An aspartate on a β-strand, with antibody arginines reaching toward it, is the landmark of this site on a cytosolic protein from Peribacillus. Around it lie more acidic side chains, some hydrophobic strand surface and a few loops. The binder is an antibody Fv. All structures and effects described here come from computation, and none has been measured in the lab.

Target sequence: MGFFSSFLKRFDSQVETGDHNPDDRLKTRYYKADLRKVLHEIESVLKKKGAVIGNVSAEHGELSATIKTPVNAFVVASIVTVRPFETALDFTVSTEMKRITGNYNVLADLIHSLYLEIDGKVPVIK

Starting Fv: VH: QVQLQQSGPELVRPGASVKMSCKASGYTETLARMHWVKQRPGQALEWIGMIRTGVGATTLNQKFRGKATLNVDKSSNTAYMQLSSLTSEDSAVYYCARKDGGLFYWGQGTTLTVSS VL: DIQMTQSPASLSASVGETVTITCRASENIFLMLTWYQQKQGKSPQLLVYNRNKLMEGVPSRFSGSGSGTQFSLKINSLQPEDFGGYFCQHNSLKRMTFGGGTKLEVK

Here is the predicted structure of the unmutated complex.
């Protein structure tokens, strides 16, 4: 990844996680728990951060929320059952805010903070 | 960058099954999710399902449960979709699509014709 | 489950006119809406992502707007190559949801 590509990434208004994401903050995390437990804990963590919960669907393994700090952002959590008691958790976070230093790092740090909070409540597999 | 090459057109009889492929080439991306989409002539696109290629976990549109089966061969970086118990309603163009960096990349489509 | 309602289903216009196509989401999707152009017999071509970001190579006469549940694609000063199909799409990390499509035809 060249310098120009890295520089442009700083201004992305949407950041998402993935199994092969080169940014360790954004690697998909897997938990030793069922989908409903993971969903419950994500909702709890977001509420504690002052988020307004939008859509919650245990059937589709999705939750959306709007958060105002550290930046106004829309958070979507995606929860997928891989096998009994192995659950993958992913995030997509978007903002309309324009920052002189860009949005990538603040959004990535937000995702990382959500993962760290959930890691303290649910056993992590990887 | 990412290119998705789908298998060629298929002509099959009602009641048969067909298996089509979608091979990803070029750069392996951070999000390894392959989607499948159906489009009948002159009609809107219809989402079939998604497979998480790293672990093989799938999510299907309920309409396609029992109709579509998604698989992946990680060693060849190829996703597969099998359609069973074919009827004329299954005649369509089928696309694979891959999400990467918030964008979708589409295959060229596989035309399936189910004819007696 | 999120549903996308697109209107109109068909639209007739002349070269040089300005047209607007709309999509409504059944739930708040923030800015997570994508617009595609699809020529007959071709795979979808991405025009606009994240509501209003133009893909490289897309003419500036295309613009997207909206947020939450109401979104629009505007095409200023139609050119002959703009006639064809258009549709919106929303996705979660697991699902894709499509609008019903709009067929833009020359008057």
């Amino acid at each position: 990844m060249g310098f120009f590509s890295s520089f442009l990434k700083r201004f992305d208004s949407q950041v998402e996680t993935g199994d092969h994401n080169p940014d360790d903050r954004l690697k998909t995390r897997y938990y030793k728990a069922d989908l409903r437990k993971v969903l419950h804990e994500i909702e709890s963590v977001l509420k504690k951060k002052g988020a307004v919960i939008g859509n919650v669907s245990a059937e589709h393994g999705e939750l959306s929320a709007t958060i105002k700090t550290p930046v106004n952002a829309f958070v979507v959590a995606s929860i997928v059952t891989v096998r009994p008691f192995e659950t993958a958790l992913d995030f997509t976070v978007s903002t309309e805010m324009k920052r002189i230093t860009g949005n990538y790092n603040v959004l990535a740090d937000l995702i990382h903070s959500l993962y760290l909070e959930i890691d303290g409540k649910v056993p992590v597999i990887k | 960058q990412v290119q998705l090459q789908q298998s060629g057109p298929e002509l099959v009889r009602p009641g048969a099954s067909v298996k089509m492929s979608c091979k990803a080439s070029g750069y392996t991306e951070t999000l390894a999710r392959m989607h499948w989409v159906k489009q009948r002539p002159g009609q809107a696109l219809e989402w079939i399902g998604m497979i998480r290629t790293g672990v093989g976990a799938t999510t299907l549109n309920q309409k396609f449960r029992g109709k579509a089966t998604l698989n992946v061969d990680k060693s060849s970086n190829t996703a597969y979709m099998q359609l069973s118990s074919l009827t004329s309603e299954d005649s369509a163009v089928y696309y694979c699509a891959r999400k990467d960096g918030g964008l979708f990349y589409w295959g060229q489509g596989t035309t399936l014709t189910v004819s007696s | 489950d999120i549903q996308m309602t697109q209107s109109p289903a068909s639209l007739s216009a002349s070269v040089g006119e300005t047209v607007t196509i709309t999509c409504r989401a059944s739930e708040n999707i923030f800015l997570m809406l994508t617009w595609y152009q699809q020529k007959q017999g071709k795979s979808p071509q991405l025009l606009v992502y994240n509501r209003n970001k133009l893909m490289e190579g897309v003419p500036s006469r295309f613009s997207g707007s909206g947020s939450g549940t109401q979104f629009s694609l505007k095409i200023n000063s139609l050119q002959p190559e703009d006639f064809g199909g258009y549709f919106c799409q929303h996705n979660s990390l697991k699902r894709m949801t499509f609008g019903g499509g709009t067929k833009l035809e020359v008057k």

Binder residues carry H: or L: for the heavy or light chain and are numbered sequentially along each. Target residues, such as the landmark Asp90, have no prefix. Each step makes one or more replacements in the incumbent, the best design so far, and is judged against it.

What does H:p.Thr30Ile do in CDR-H1? Predicted binding is about the same, and the starting design stays. H:Thr30 rests against His20 and forms backbone hydrogen bonds with Asp19 and His20 in a target loop. Isoleucine keeps the packing but loses those bonds. New contacts elsewhere, including a backbone hydrogen bond from H:Gly101 to Glu16, may compensate.

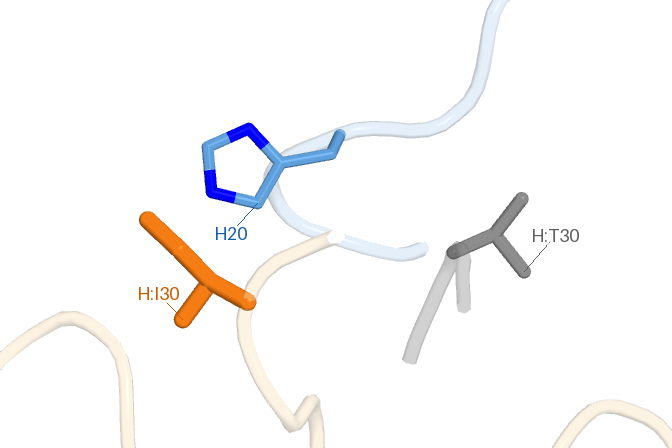
H:p.Thr30Ile beside His20, with the old binder overlaid on the new pose, the old side chain gray, the new one orange and the target blue. Throughout, dashed lines are the polar contacts of just the one model drawn; the discussion ignores those that don't recur across predictions.

How does L:p.Met32Leu fare in CDR-L1? It comes out level in the prediction and is not kept. Methionine lies across Phe74, Val76 and Thr92 on the target's strands, whereas the shorter, branched leucine reaches only Phe74. The light chain also picks up contacts with His60, which may offset the smaller footprint.

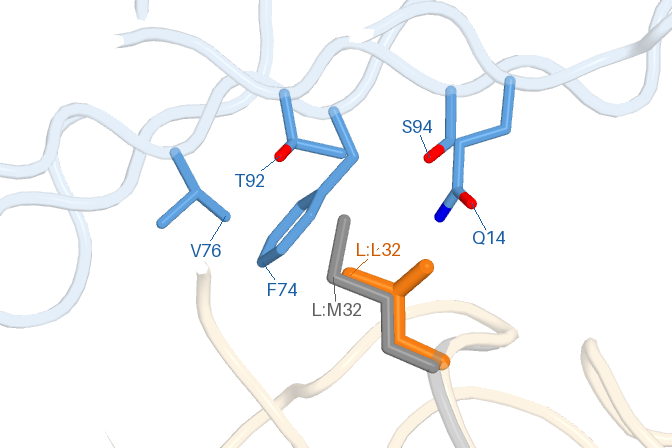
L:p.Met32Leu among Gln14, Phe74, Val76, Thr92 and Ser94.

What comes of shortening a CDR-H1 acid with H:p.Glu29Asp? The prediction hardly moves, so glutamate remains. H:Glu29 only grazes His20, while aspartate settles against it with the same charge. The closer contact brings no evident benefit.

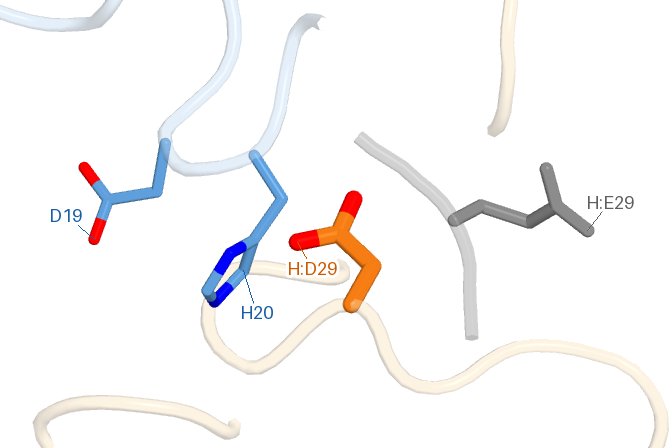
H:p.Glu29Asp near Asp19 and His20, with the old binder superposed on the new pose.

What happens when H:p.Gly54Ser adds a side chain to CDR-H2? Predicted binding is stronger, and this design becomes the incumbent. Glycine has no lasting contact with the target, but serine sits against Asp19 and hydrogen-bonds to it. A small hydroxyl is a natural partner for an aspartate, and that pairing probably accounts for the gain.

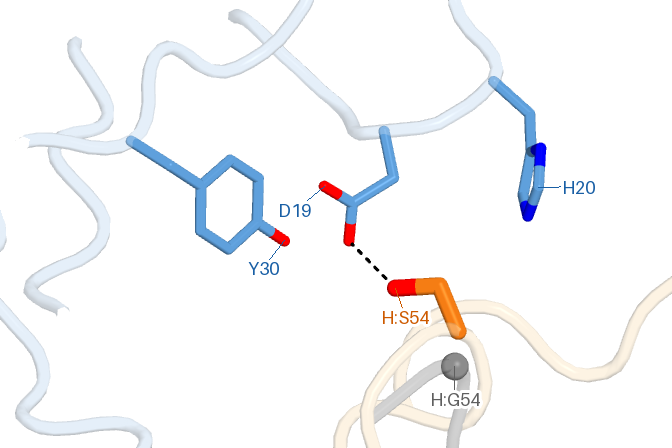
H:p.Gly54Ser with Asp19, His20 and Tyr30.

How about L:p.Leu31Ile/L:p.Lys94Asn, in CDR-L1 and CDR-L3? The pair is predicted to stabilize the complex, and both replacements carry forward. L:Ile31 leans on Glu96 just as leucine does. L:Lys94 touches Val80 and hydrogen-bonds to the backbone of His60 and Ile79. Asparagine in its place bonds to Ser78 and the backbone of His60 and Gly61, and lies against Glu62.

A compact amide that both donates and accepts hydrogen bonds seems suited to this polar spot. Still, neither replacement is tested alone, and other contacts shift too, including a new hydrogen bond from H:Arg33 to Ser78.

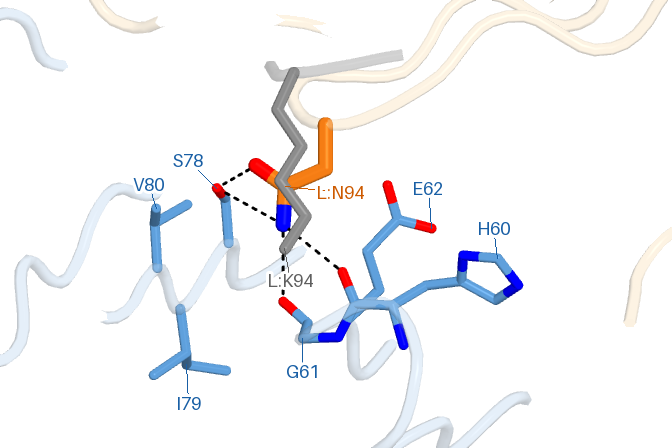
L:p.Lys94Asn surrounded by His60, Gly61, Glu62, Ser78, Ile79 and Val80.

Where does H:p.Leu31Asp/L:p.Ser92Thr leave the design? It comes out ahead in the prediction and takes over as incumbent. In CDR-H1, H:Leu31 has no persistent contact at this stage, while aspartate nestles against Asp19 and His20, despite bringing its negative charge close to that of Asp19. In CDR-L3, L:Thr92 preserves serine's hydrogen bond to Glu62 and adds packing against Glu62 and Val76, plausibly through its extra methyl group. The added packing may outweigh the repulsion, but the credit cannot be divided between the replacements.

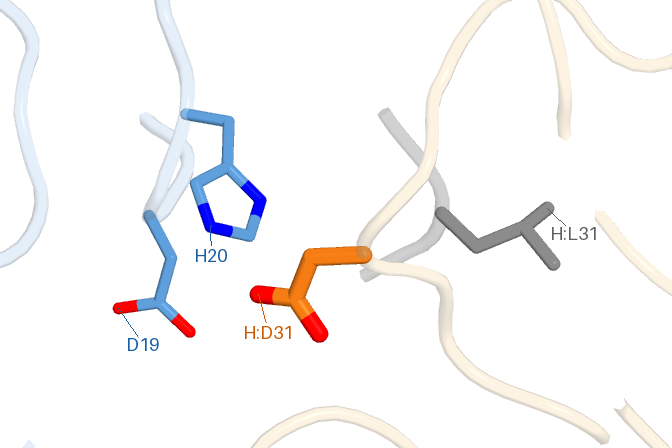
H:p.Leu31Asp next to Asp19 and His20.

What is the effect of H:p.Arg33Asn in CDR-H1? Predicted binding is essentially unchanged, and the incumbent stands. H:Arg33 forms a salt bridge with Asp90, whereas asparagine makes no regular contact, and H:Arg52 also loses its hydrogen bond to Thr28. Perhaps the bridge is dispensable because H:Arg52 still pairs with Asp90.

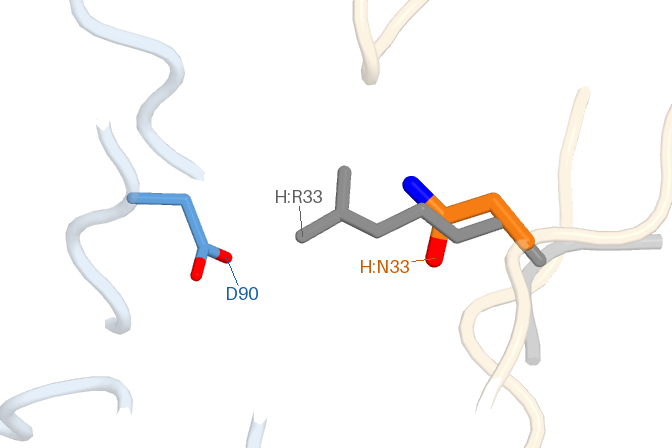
H:p.Arg33Asn shown with Asp90.

And what of H:p.Arg52Val in CDR-H2? This too is a predicted tie, so arginine stays. Valine gives up the salt bridges to Asp19 and Asp90 and the hydrogen bond to Thr28, and puts nothing steady in their place. The contacts do not explain why this costs so little, although in general the price of stripping water from charged groups can cancel much of what a salt bridge offers.

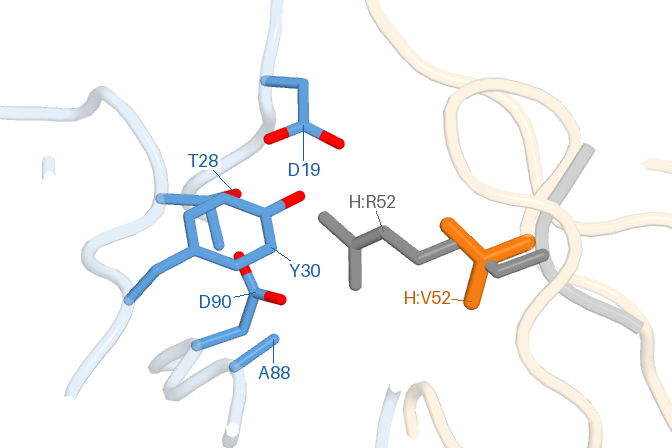
H:p.Arg52Val with Asp19, Thr28, Tyr30, Ala88 and Asp90.

How does the complex respond to H:p.Arg33Lys/L:p.Arg95Phe? The pair is predicted to destabilize it and is dropped. H:Lys33 only brushes Ser78 and Asp90, without arginine's salt bridge. In CDR-L3, L:Phe95 still lies against His60 and Glu62, but its uncharged ring cannot reproduce the bridge from L:Arg95 to Glu62. Since asparagine is tolerated at H:33, suspicion falls on the light-chain replacement, though no step isolates it.

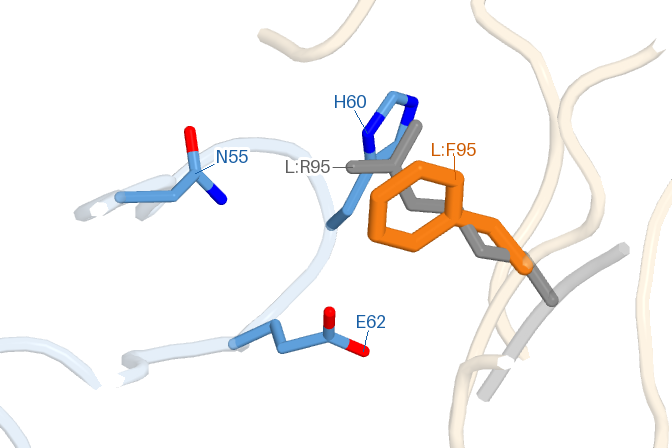
L:p.Arg95Phe near Asn55, His60 and Glu62.

What follows from H:p.Arg52Leu/H:p.Lys99Arg? The design is about as good a predicted binder as the incumbent and is not adopted. Leucine, like valine, forfeits the polar contacts of H:Arg52, and it merely skims Tyr30 and Ala88. In CDR-H3, H:Arg99 maintains the salt bridge that lysine makes with Glu16. A tie could mean that both replacements are neutral or that their effects cancel.

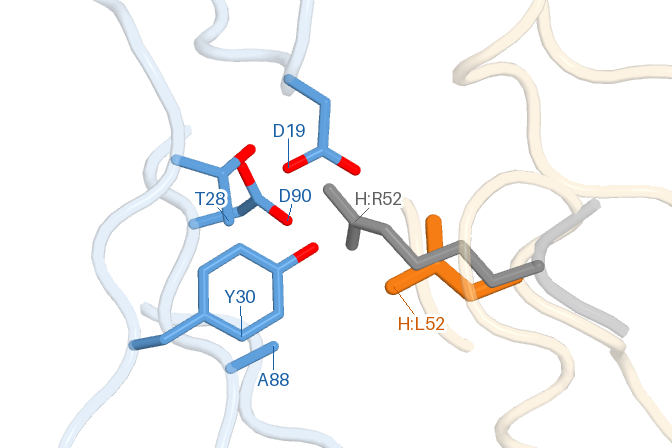
H:p.Arg52Leu amid Asp19, Thr28, Tyr30, Ala88 and Asp90.

What does trading a hydroxyl for a methyl with H:p.Thr30Val do? Predicted binding holds steady, and threonine is retained. In the incumbent, H:Thr30 hydrogen-bonds to His20. Valine touches Asn21 instead, and neighboring H:Asp31 stops packing against Asp19. As with isoleucine, this part of the interface seems able to rearrange at little cost.

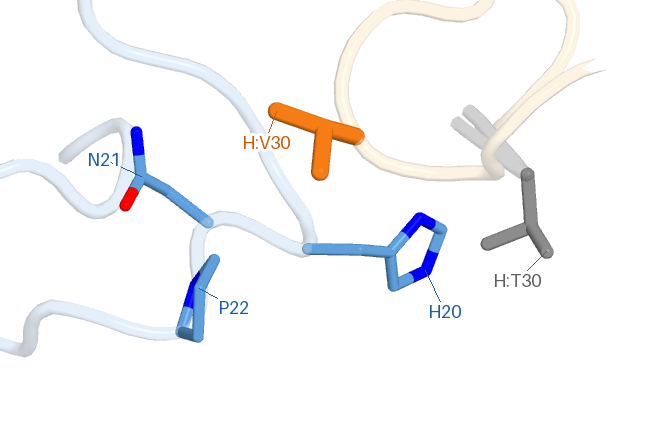
H:p.Thr30Val by His20, Asn21 and Pro22, with the old binder overlaid on the new pose.

How does H:p.Lys99Arg fare alone? It gives a better predicted binder, which becomes the incumbent. Both side chains form a salt bridge with Glu16, while elsewhere L:Ile2 gains contact with Asn55 and L:Asn94 loses its packing against Glu62. These contacts offer no clear explanation, but arginine's broad guanidinium group may meet the carboxylate with better geometry. The result also suggests that H:Leu52 masks this benefit in the earlier pair, even though valine there is tolerated.

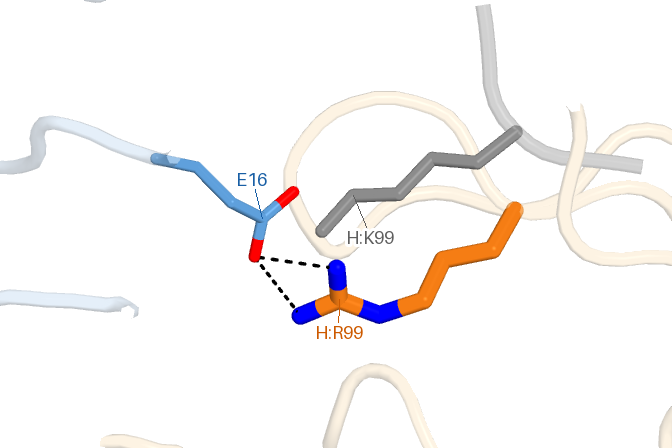
H:p.Lys99Arg shown with Glu16.

What happens with L:p.Leu93Trp in CDR-L3? Predicted binding is weaker, so leucine keeps its place. L:Leu93 fits against Glu16, Ser78 and Asp90. Tryptophan retains these partners, reaches Thr17 and hydrogen-bonds to the target's Thr92. Meanwhile, H:Thr30 loses its bond to His20, and packing disappears between H:Arg52 and Thr28 and between L:Asn94 and Ser78. The bulky indole probably wins its own contacts by unsettling the fit of both chains.

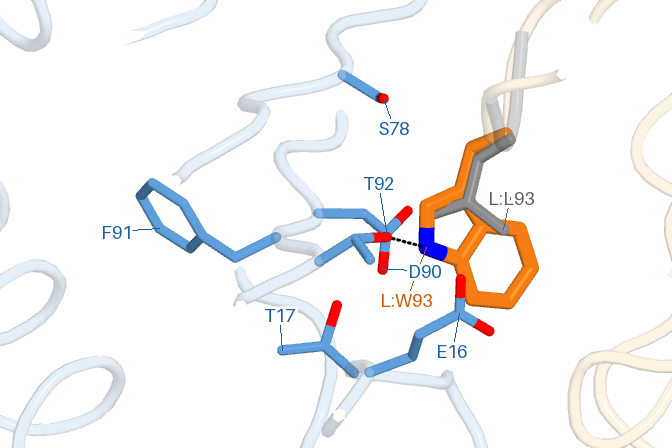
L:p.Leu93Trp among the target's Glu16, Thr17, Ser78, Asp90, Phe91 and Thr92.

Where does H:p.Asp31Lys/L:p.Arg51Ser lead? It comes out behind in the prediction and is set aside. In the incumbent, H:Asp31 lies against Asp19 and His20 and hydrogen-bonds to the Asp19 backbone. Lysine looks like the better charge match, yet it finds no steady partner. In CDR-L2, serine gives up the salt bridge from L:Arg51 to Glu96 and makes no lasting contact. Either loss could be responsible, and new light-chain hydrogen bonds to Asn55 and Gln14 apparently do not make up the difference.

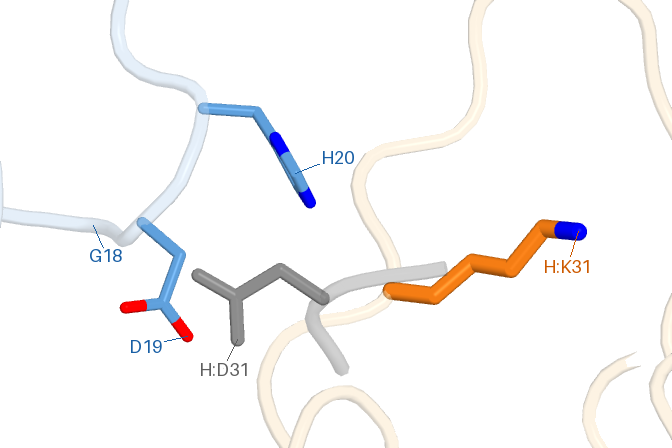
H:p.Asp31Lys alongside Gly18, Asp19 and His20.

The best design overall therefore carries H:p.Leu31Asp/H:p.Gly54Ser/H:p.Lys99Arg and L:p.Leu31Ile/L:p.Ser92Thr/L:p.Lys94Asn. It is a far better predicted binder than the starting Fv, and its interface is modelled with confidence.

Final Fv: VH: QVQLQQSGPELVRPGASVKMSCKASGYTETDARMHWVKQRPGQALEWIGMIRTSVGATTLNQKFRGKATLNVDKSSNTAYMQLSSLTSEDSAVYYCARRDGGLFYWGQGTTLTVSS VL: DIQMTQSPASLSASVGETVTITCRASENIFIMLTWYQQKQGKSPQLLVYNRNKLMEGVPSRFSGSGSGTQFSLKINSLQPEDFGGYFCQHNTLNRMTFGGGTKLEVK

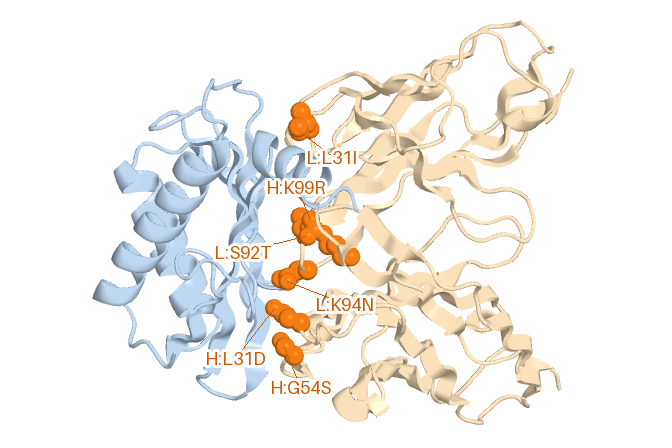
The whole final complex, with the target pale blue, the binder pale orange and side chains that differ from the start as orange spheres.

So what does this target want from a binder? The predictions favor positive partners for its glutamates. The clearest case is H:99, where arginine outperforms lysine opposite Glu16. L:Arg95 at Glu62 and L:Arg51 at Glu96 also look worth keeping, although each is only removed as part of a pair. The conspicuous bridges to Asp90 seem less critical, since either H:Arg33 or H:Arg52 can go with little predicted change.

Against the target's loops, the predictions favor short polar side chains. Serine at H:54, bonded to Asp19, helps by itself. Aspartate at H:31 by Asp19 and His20, threonine at L:92 by Glu62, and asparagine at L:94 by the His60 backbone each belong to a favored pair. Nonpolar residues complete the modelled interface, with L:Phe30 and L:Met32 over Phe74, L:Ile31 against Glu96, and H:Val55 and H:Ala57 over Val82.

The predictions are indifferent to the modest changes tried at H:29, H:30 and L:32. They argue against tryptophan's bulk at L:93, where leucine fits, and against combinations that strip the light chain of a salt bridge or count on a lysine at H:31 to find Asp19.